# Designing a minibinder for a CdiI immunity domain protein

The target is a CdiI immunity protein domain-containing protein from Streptosporangiaceae.

Target sequence: MEDYQRMIIGQMVERIDLYGSGEIPLPKLVEDIRGLFEAADPRELSIRDSFEEIWAELDAESELRTEPWAPPGLADDAHLREILRRLRSWIEWYGLAPSDP

Starting binder: GILEYFERQKERFKEKFAKEAEKKAAEVEDPAVKAEILGRAEEKVEEVERAPPPESPRELKEIVIEFKKSYLRFRRRVRRLAREERRRRARQ

Backbone model:
């Protein structure tokens, strides 16, 4: 993995941590993670599909908390915590260095 | 309510598919590629129109997630089509 891509992956983890500490709101996390993923631009379709699945779940949780017409009570904090854990695991998995950096 | 949110999401995604297709088709000169981009959008709009209403709040959430995944895959594919057509033009 190139140094540029490794830096972007590190920034993804940083953004998750900033959300966890309350420094950025959930919609900002969602936007920044998507932008960082597009900047990394991984070529393999299965890598893109697996990220996009997690991201779609994250975006849905964000919308349920911010859209004025969203049904009350559908947002699920436990599910959001699980999505964020899955996202971090995905980032770490994708960011694994090749056998020789 | 649930049905209102569902209907708003259907309209939202039909618009998202159509707008992205119009944007990318406008960037393309090859008529066959334009037709493919627009045709893919029409297929997605029809899929959204056919989506049955949710029977539960959880099903509603799952449907919206599927709309989002479908849109991301569509967007990726039409952007690739436009990029490949641009590369072909640049090789002249």
């Amino acid at each position: 993995m190139e140094d540029y891509q490794r830096m972007i992956i590190g920034q993804m983890v940083e953004r998750i941590d900033l959300y966890g500490s309350g420094e950025i709101p959930l919609p900002k996390l969602v936007e920044d993670i998507r932008g960082l993923f597009e900047a990394a631009d991984p070529r393999e379709l299965s890598i893109r599909d697996s990220f996009e699945e997690i991201w779609a779940e994250l975006d849905a949780e964000s919308e349920l908390r911010t859209e004025p017409w969203a049904p009350p009570g559908l947002a699920d904090d436990a599910h959001l915590r699980e999505i964020l854990r899955r996202l971090r695991s995905w980032i770490e998995w994708y960011g694994l260095a090749p056998s020789d950096p | 309510g649930i049905l209102e949110y569902f209907e708003r999401q259907k309209e939202r995604f039909k618009e998202k598919f159509a707008k992205e297709a119009e944007k990318k088709a406008a960037e393309v000169e090859d008529p066959a590629v334009k037709a493919e981009i627009l045709g893919r959008a029409e297929e997605k709009v029809e899929e959204v129109e056919r989506a049955p209403p949710p029977e539960s709040p959880r099903e509603l959430k799952e449907i919206v997630i599927e709309f989002k995944k479908s849109y991301l895959r569509f967007r990726r594919r039409v952007r690739r089509l436009a990029r490949e057509e641009r590369r072909r033009r640049a090789r002249q």

Every structure and outcome here is a computer prediction, and none has been checked by experiment.

## Round 1: I to A at position 2

In the binder's first helix, I2 just grazes the target's P71. Can an alanine variant out-bind the starting design?

Result: No, the prediction is a tie, and I2 stays. Alanine grazes P71 too, so the larger side chain probably contributes little.

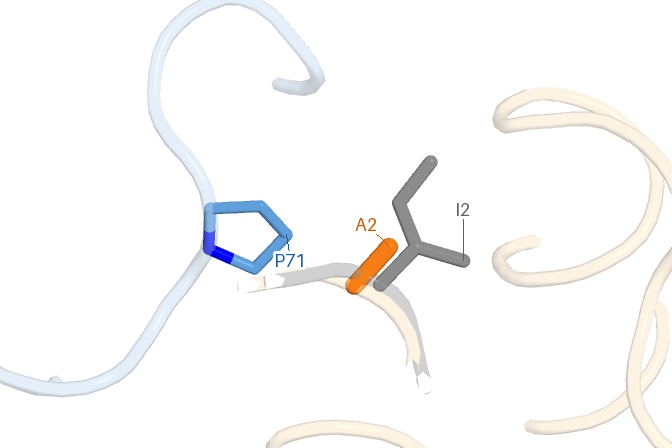
I to A at binder position 2 beside target P71, with the old side chain gray, the new one orange and target residues blue. These views use one predicted model apiece and draw its polar contacts as dashes; some don't hold up in repeat predictions, and the text doesn't count them.

## Round 2: I to Q at position 2

What consequence does a polar glutamine at this same light contact have for binding?

Result: None; predicted binding is essentially unchanged, and I2 remains. Glutamine rests more fully against the target's P71, but this spot seems indifferent to size and polarity.

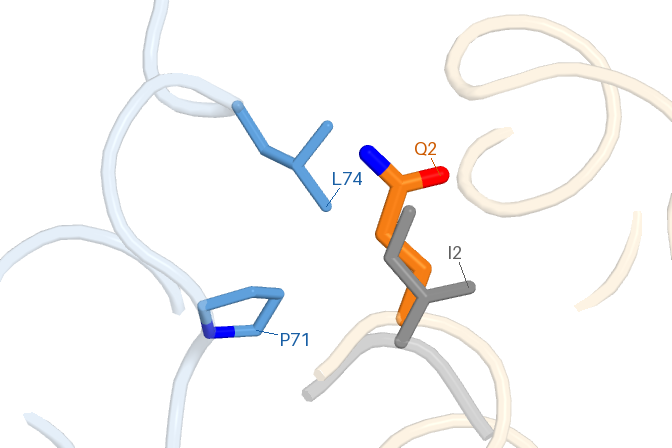
I to Q at binder position 2, with target P71 and L74.

## Round 3: K to H at position 61

K61, in the binder's third helix, forms a salt bridge with the target's E61, lies against its L64 and hydrogen-bonds to its H79. Would you expect histidine to help?

Result: No, it should hinder engagement, so lysine stays. Histidine packs against the target's A60 and L64 but loses the polar links, probably because it is shorter and mostly uncharged.

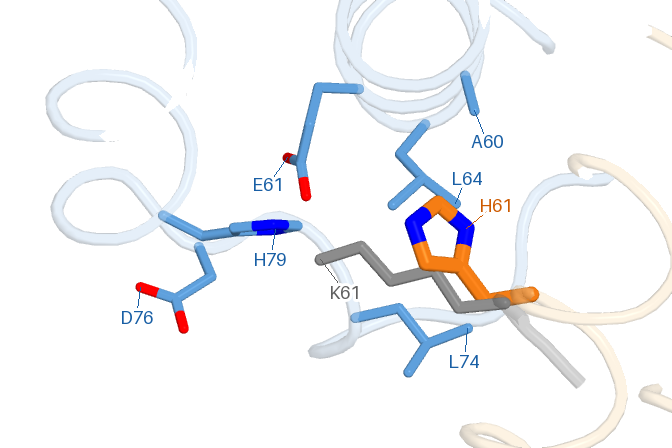
K to H at binder position 61, with target A60, E61, L64, L74, D76 and H79.

## Round 4: P to G at position 57 and R to K at position 73

In the binder's third helix, P57 brushes the target's L74, and R73 pairs with the target's D49. Is this double substitution bad news?

Result: No, good news: predicted binding rises, and both substitutions enter the working design. Binder G57 still only brushes L74, while K73 bridges to the target's D49 and E52. Lysine may fit this acidic patch better, or glycine may relax the backbone, but neither is tested alone.

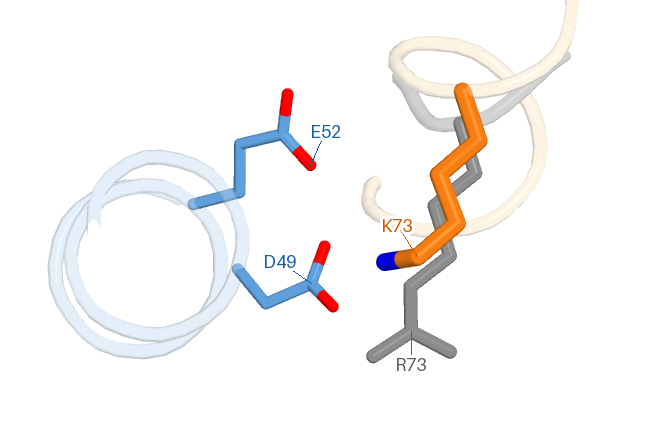
R to K at binder position 73, with target D49 and E52.

## Round 5: R to Y at position 8

The binder's R8 leans on the target's W69, a loop residue. Can a tyrosine variant out-bind the working design?

Result: No, it ties in the prediction, and R8 is kept. Tyrosine preserves the packing and hydrogen-bonds to the target's E67, while binder R12 loses its salt bridge to E67. The changes may cancel.

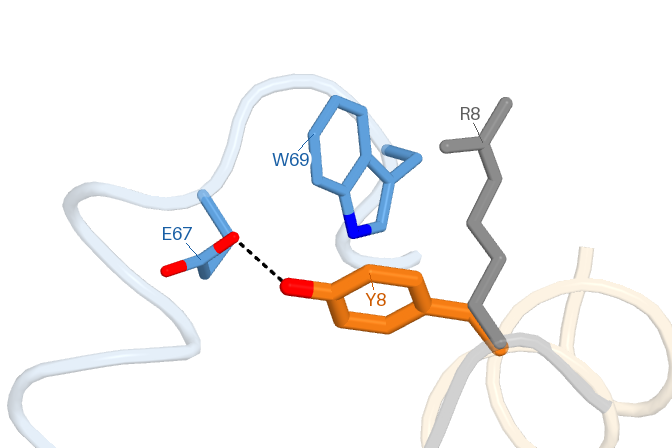
R to Y at binder position 8, with target E67 and W69.

## Round 6: R to Q at position 76

The binder's R76 forms a salt bridge with the target's E52 and presses against the target's positively charged R48. What does glutamine do to binding?

Result: Predicted binding becomes stronger, and Q76 joins the working design. Glutamine still packs against R48 and now hydrogen-bonds to both R48 and E52. A neutral amide can both donate and accept hydrogen bonds, so it likely serves these opposite charges without arginine's repulsion.

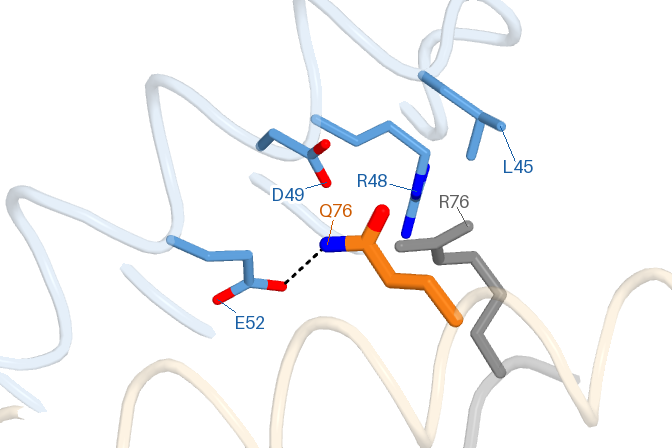
R to Q at binder position 76, with target L45, R48, D49 and E52.

## Round 7: L to Y at position 72

The binder's L72 nestles against E52, W55 and A56 on a target helix. Would you expect tyrosine to improve engagement?

Result: No, modelled engagement seems unaffected, and leucine stays. The ring keeps the target's E52 and W55 and reaches its R34, but leaves A56, apparently an even trade.

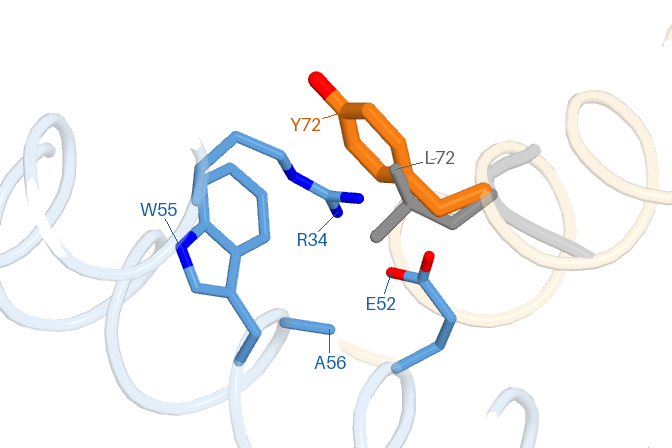
L to Y at binder position 72, with target R34, E52, W55 and A56.

## Round 8: K to R at position 61 and I to K at position 65

Binder K61 now contacts the target's E61, L64 and H79 and the backbone of L74. Binder I65 covers the target's E57 and A60. Does changing both spell trouble?

Result: Yes, predicted binding suffers badly, and neither is kept. Arginine retains the target's E61 and L74 but loses L64 and H79. Lysine at 65 gives up A60 and bridges to the target's E53 and E57, while binder K69 loses E57. Lost hydrophobic packing and crowded positive charges may both matter, though the blame cannot be divided.

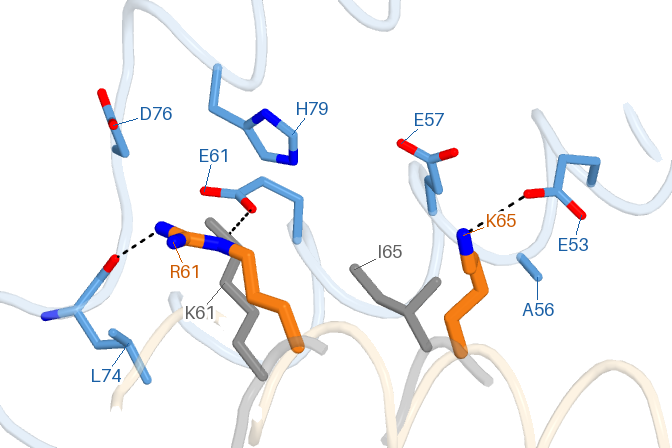
K to R at binder position 61 and I to K at 65, with target E53, A56, E57, E61, L74, D76 and H79.

## Round 9: Q to R at position 9

The binder's Q9 hydrogen-bonds to the target's E63. Can an arginine variant beat the working design?

Result: No, it is predicted to fall short, so Q9 stays. Arginine forms a salt bridge with E63, but binder R12 loses its own, suggesting competition for one partner. Binder K69 also loses its bridges to the target's E53 and E57.

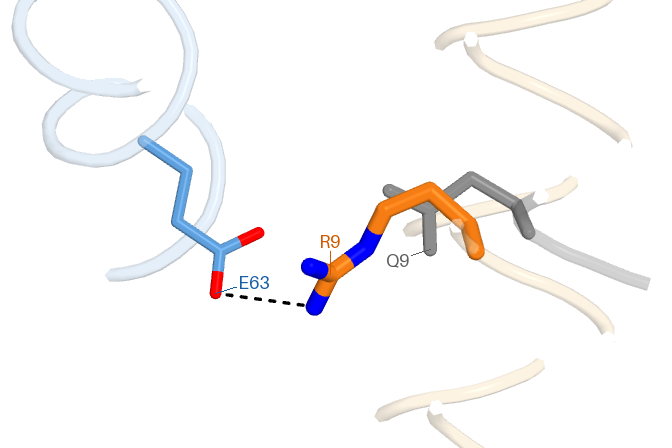
Q to R at binder position 9, with target E63.

## Round 10: L to W at position 72

Return to binder L72, against the target's E52, W55 and A56. What consequence does tryptophan have?

Result: None to speak of in the prediction, and leucine remains. Like tyrosine, tryptophan exchanges the target's A56 for R34. The site seems to accept bulk without rewarding it.

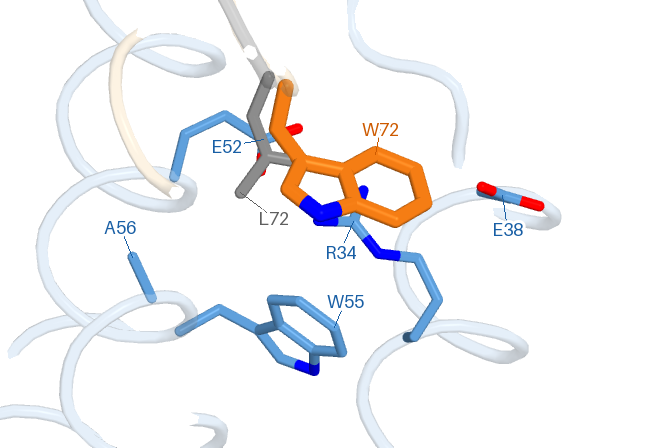
L to W at binder position 72, with target R34, E38, E52, W55 and A56.

## Round 11: K to R at position 69 and Q to R at position 76

Binder K69 pairs with the target's E53 and E57, and binder Q76 hydrogen-bonds to the target's R48 and E52. Would you expect arginines here to help?

Result: No, they should hinder engagement severely, and both are dropped. Binder R69 touches E53 but forms no salt bridge. Binder R76 bridges to the target's D49 and E52, yet again puts positive charge beside R48. Round 6 suggests this reversal explains some of the loss, and position 69 may add to it.

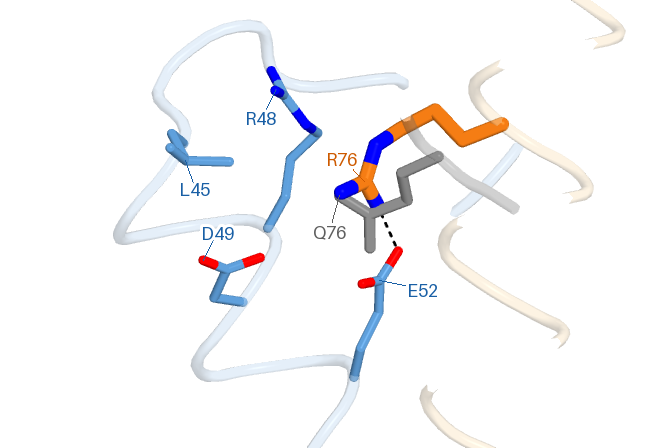
Q to R at binder position 76, with target L45, R48, D49 and E52.

## Round 12: R to Q at position 80

The binder's R80 hydrogen-bonds to the backbone of the target's R43 and lies along its L45. Is glutamine bad news here?

Result: Yes, computed binding suffers, and R80 stays. Glutamine makes no lasting contact with the target, probably because it lacks arginine's reach.

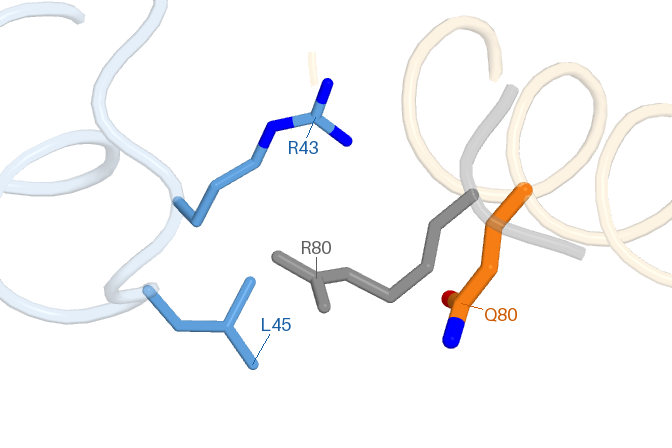
R to Q at binder position 80, with target R43 and L45.

## Round 13: K to A at position 19

K19, in the binder's first helix, has no consistent contact with the target. Can an alanine variant out-bind the working design?

Result: No, the two are predicted to tie, and K19 is retained. Alanine makes no steady contact either, which likely explains the indifference.

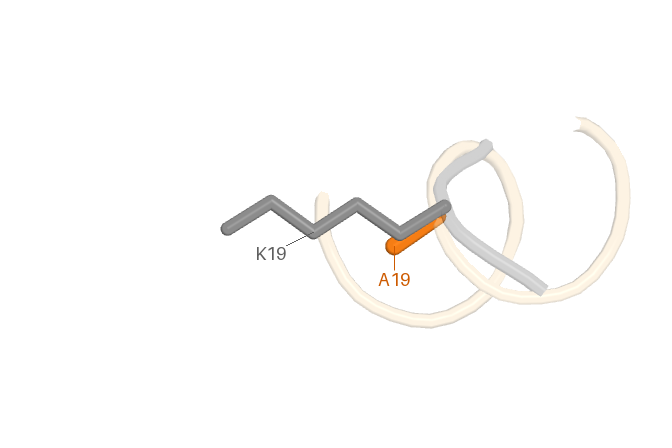
K to A at binder position 19, with no target residue near enough to draw.

## Round 14: R to P at position 75

Within the binder's third helix, R75 only skims the target's E38. What does proline do to binding?

Result: Predicted binding becomes much weaker, and proline is rejected. It has no steady target contact, and binder K61, K69 and L72 lose their contacts with the target's H79, E57 and A56, respectively. Proline cannot donate a backbone hydrogen bond, so it probably distorts the main binding helix.

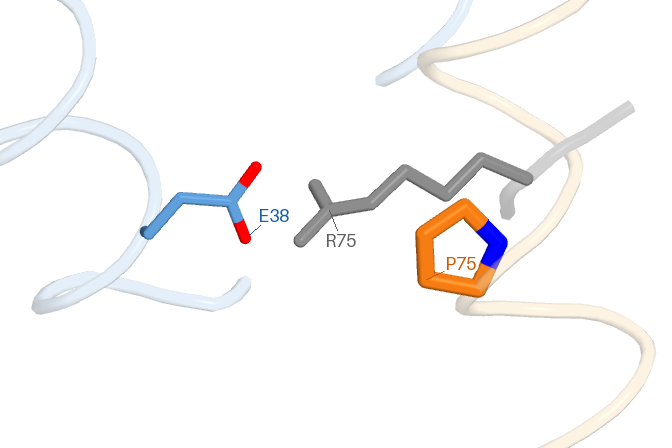
R to P at binder position 75, with target E38.

## Round 15: R to M at position 75

Would you expect methionine to help in place of binder R75 and its faint contact with the target's E38?

Result: No, it should hinder engagement, though less than proline, and R75 stays. Methionine also loses touch with the target. Since it suits helices, the loss hints that arginine's attraction to E38 matters more than the faint contact suggests.

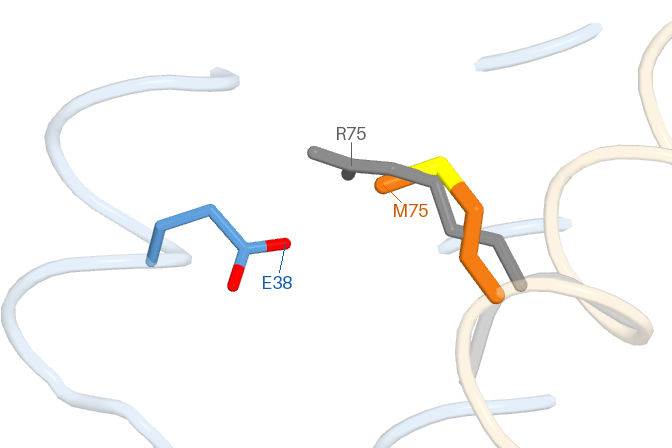
R to M at binder position 75, with target E38.

## Round 16: G to N at position 1

At the binder's tip, G1 is scarcely in contact with the target's P71. Is asparagine bad news?

Result: No, the prediction is neutral, and glycine remains. Asparagine is just as loosely engaged, so this end probably matters little.

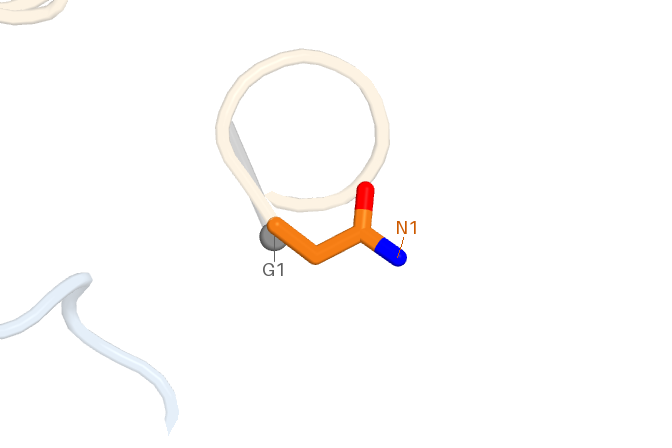
G to N at binder position 1, with no target residue near enough to draw.

## Round 17: Q to N at position 76

Binder Q76 packs against the target's R48 and hydrogen-bonds to R48 and E52. Can the shorter asparagine out-bind it?

Result: Yes, in the prediction it can, and N76 is adopted. It keeps the same contacts. Elsewhere, binder K69 settles against the target's E57 and binder R83 against the target's R43, while binder Y5 and Q9 lose hydrogen bonds to the target's E63. The shorter amide may seat the helix better, but the contacts do not settle the reason.

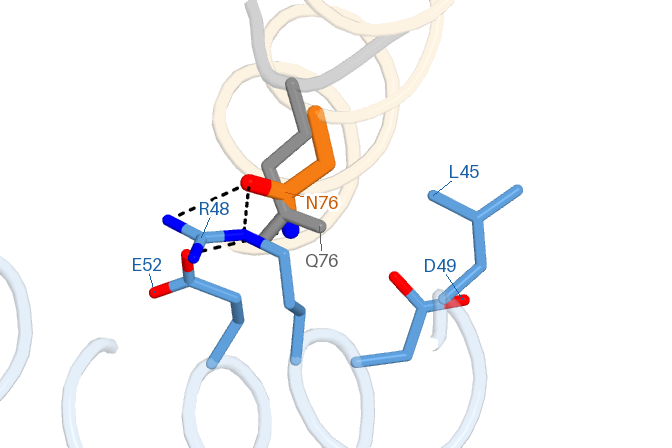
Q to N at binder position 76, with target L45, R48, D49 and E52.

## The final design

The best design carries P to G at position 57, R to K at 73 and R to N at 76. It is predicted to bind far better than the start, with a confidently modelled interface.

Final binder: GILEYFERQKERFKEKFAKEAEKKAAEVEDPAVKAEILGRAEEKVEEVERAPPPESGRELKEIVIEFKKSYLKFRNRVRRLAREERRRRARQ

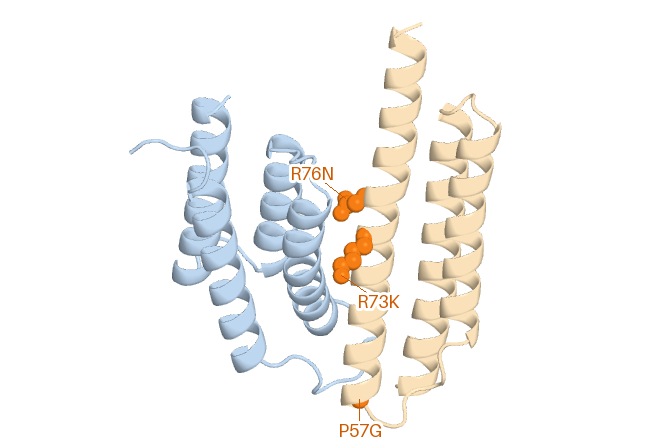
The final complex, with the target pale blue, the binder pale orange and side chains that differ from the start as orange spheres.

## What this target wants

The predictions favor an unbroken third helix that lays positive charges along the target's acidic face. Binder lysines at 61, 68, 69 and 73 meet the target's E61, D59 and E63, E53 and E57, and E53, respectively. Binder R77 pairs with the target's D49, and R75 with its E38. Binder R80 supplies the length to reach the target's L45.

Beside the target's R48, the predictions instead favor a neutral amide at binder position 76, with asparagine the best tried.

Hydrophobic contact comes from binder I65 over the target's A60 and from position 72 against its W55, where leucine does as well as larger rings. On the first helix, Y5 and R8 cover the target's W69 loop, and R12 pairs with its E63. Binder positions 1, 2, 8 and 19 tolerate the substitutions tried.

The predictions argue against proline or methionine at binder position 75, histidine at 61, glutamine at 80 and arginine at 9 or 76. They also disfavor arginine at 61 combined with lysine at 65, and arginines at 69 and 76 together. A new salt bridge is no guarantee of improvement when it displaces a neighbor's or brings like charges together.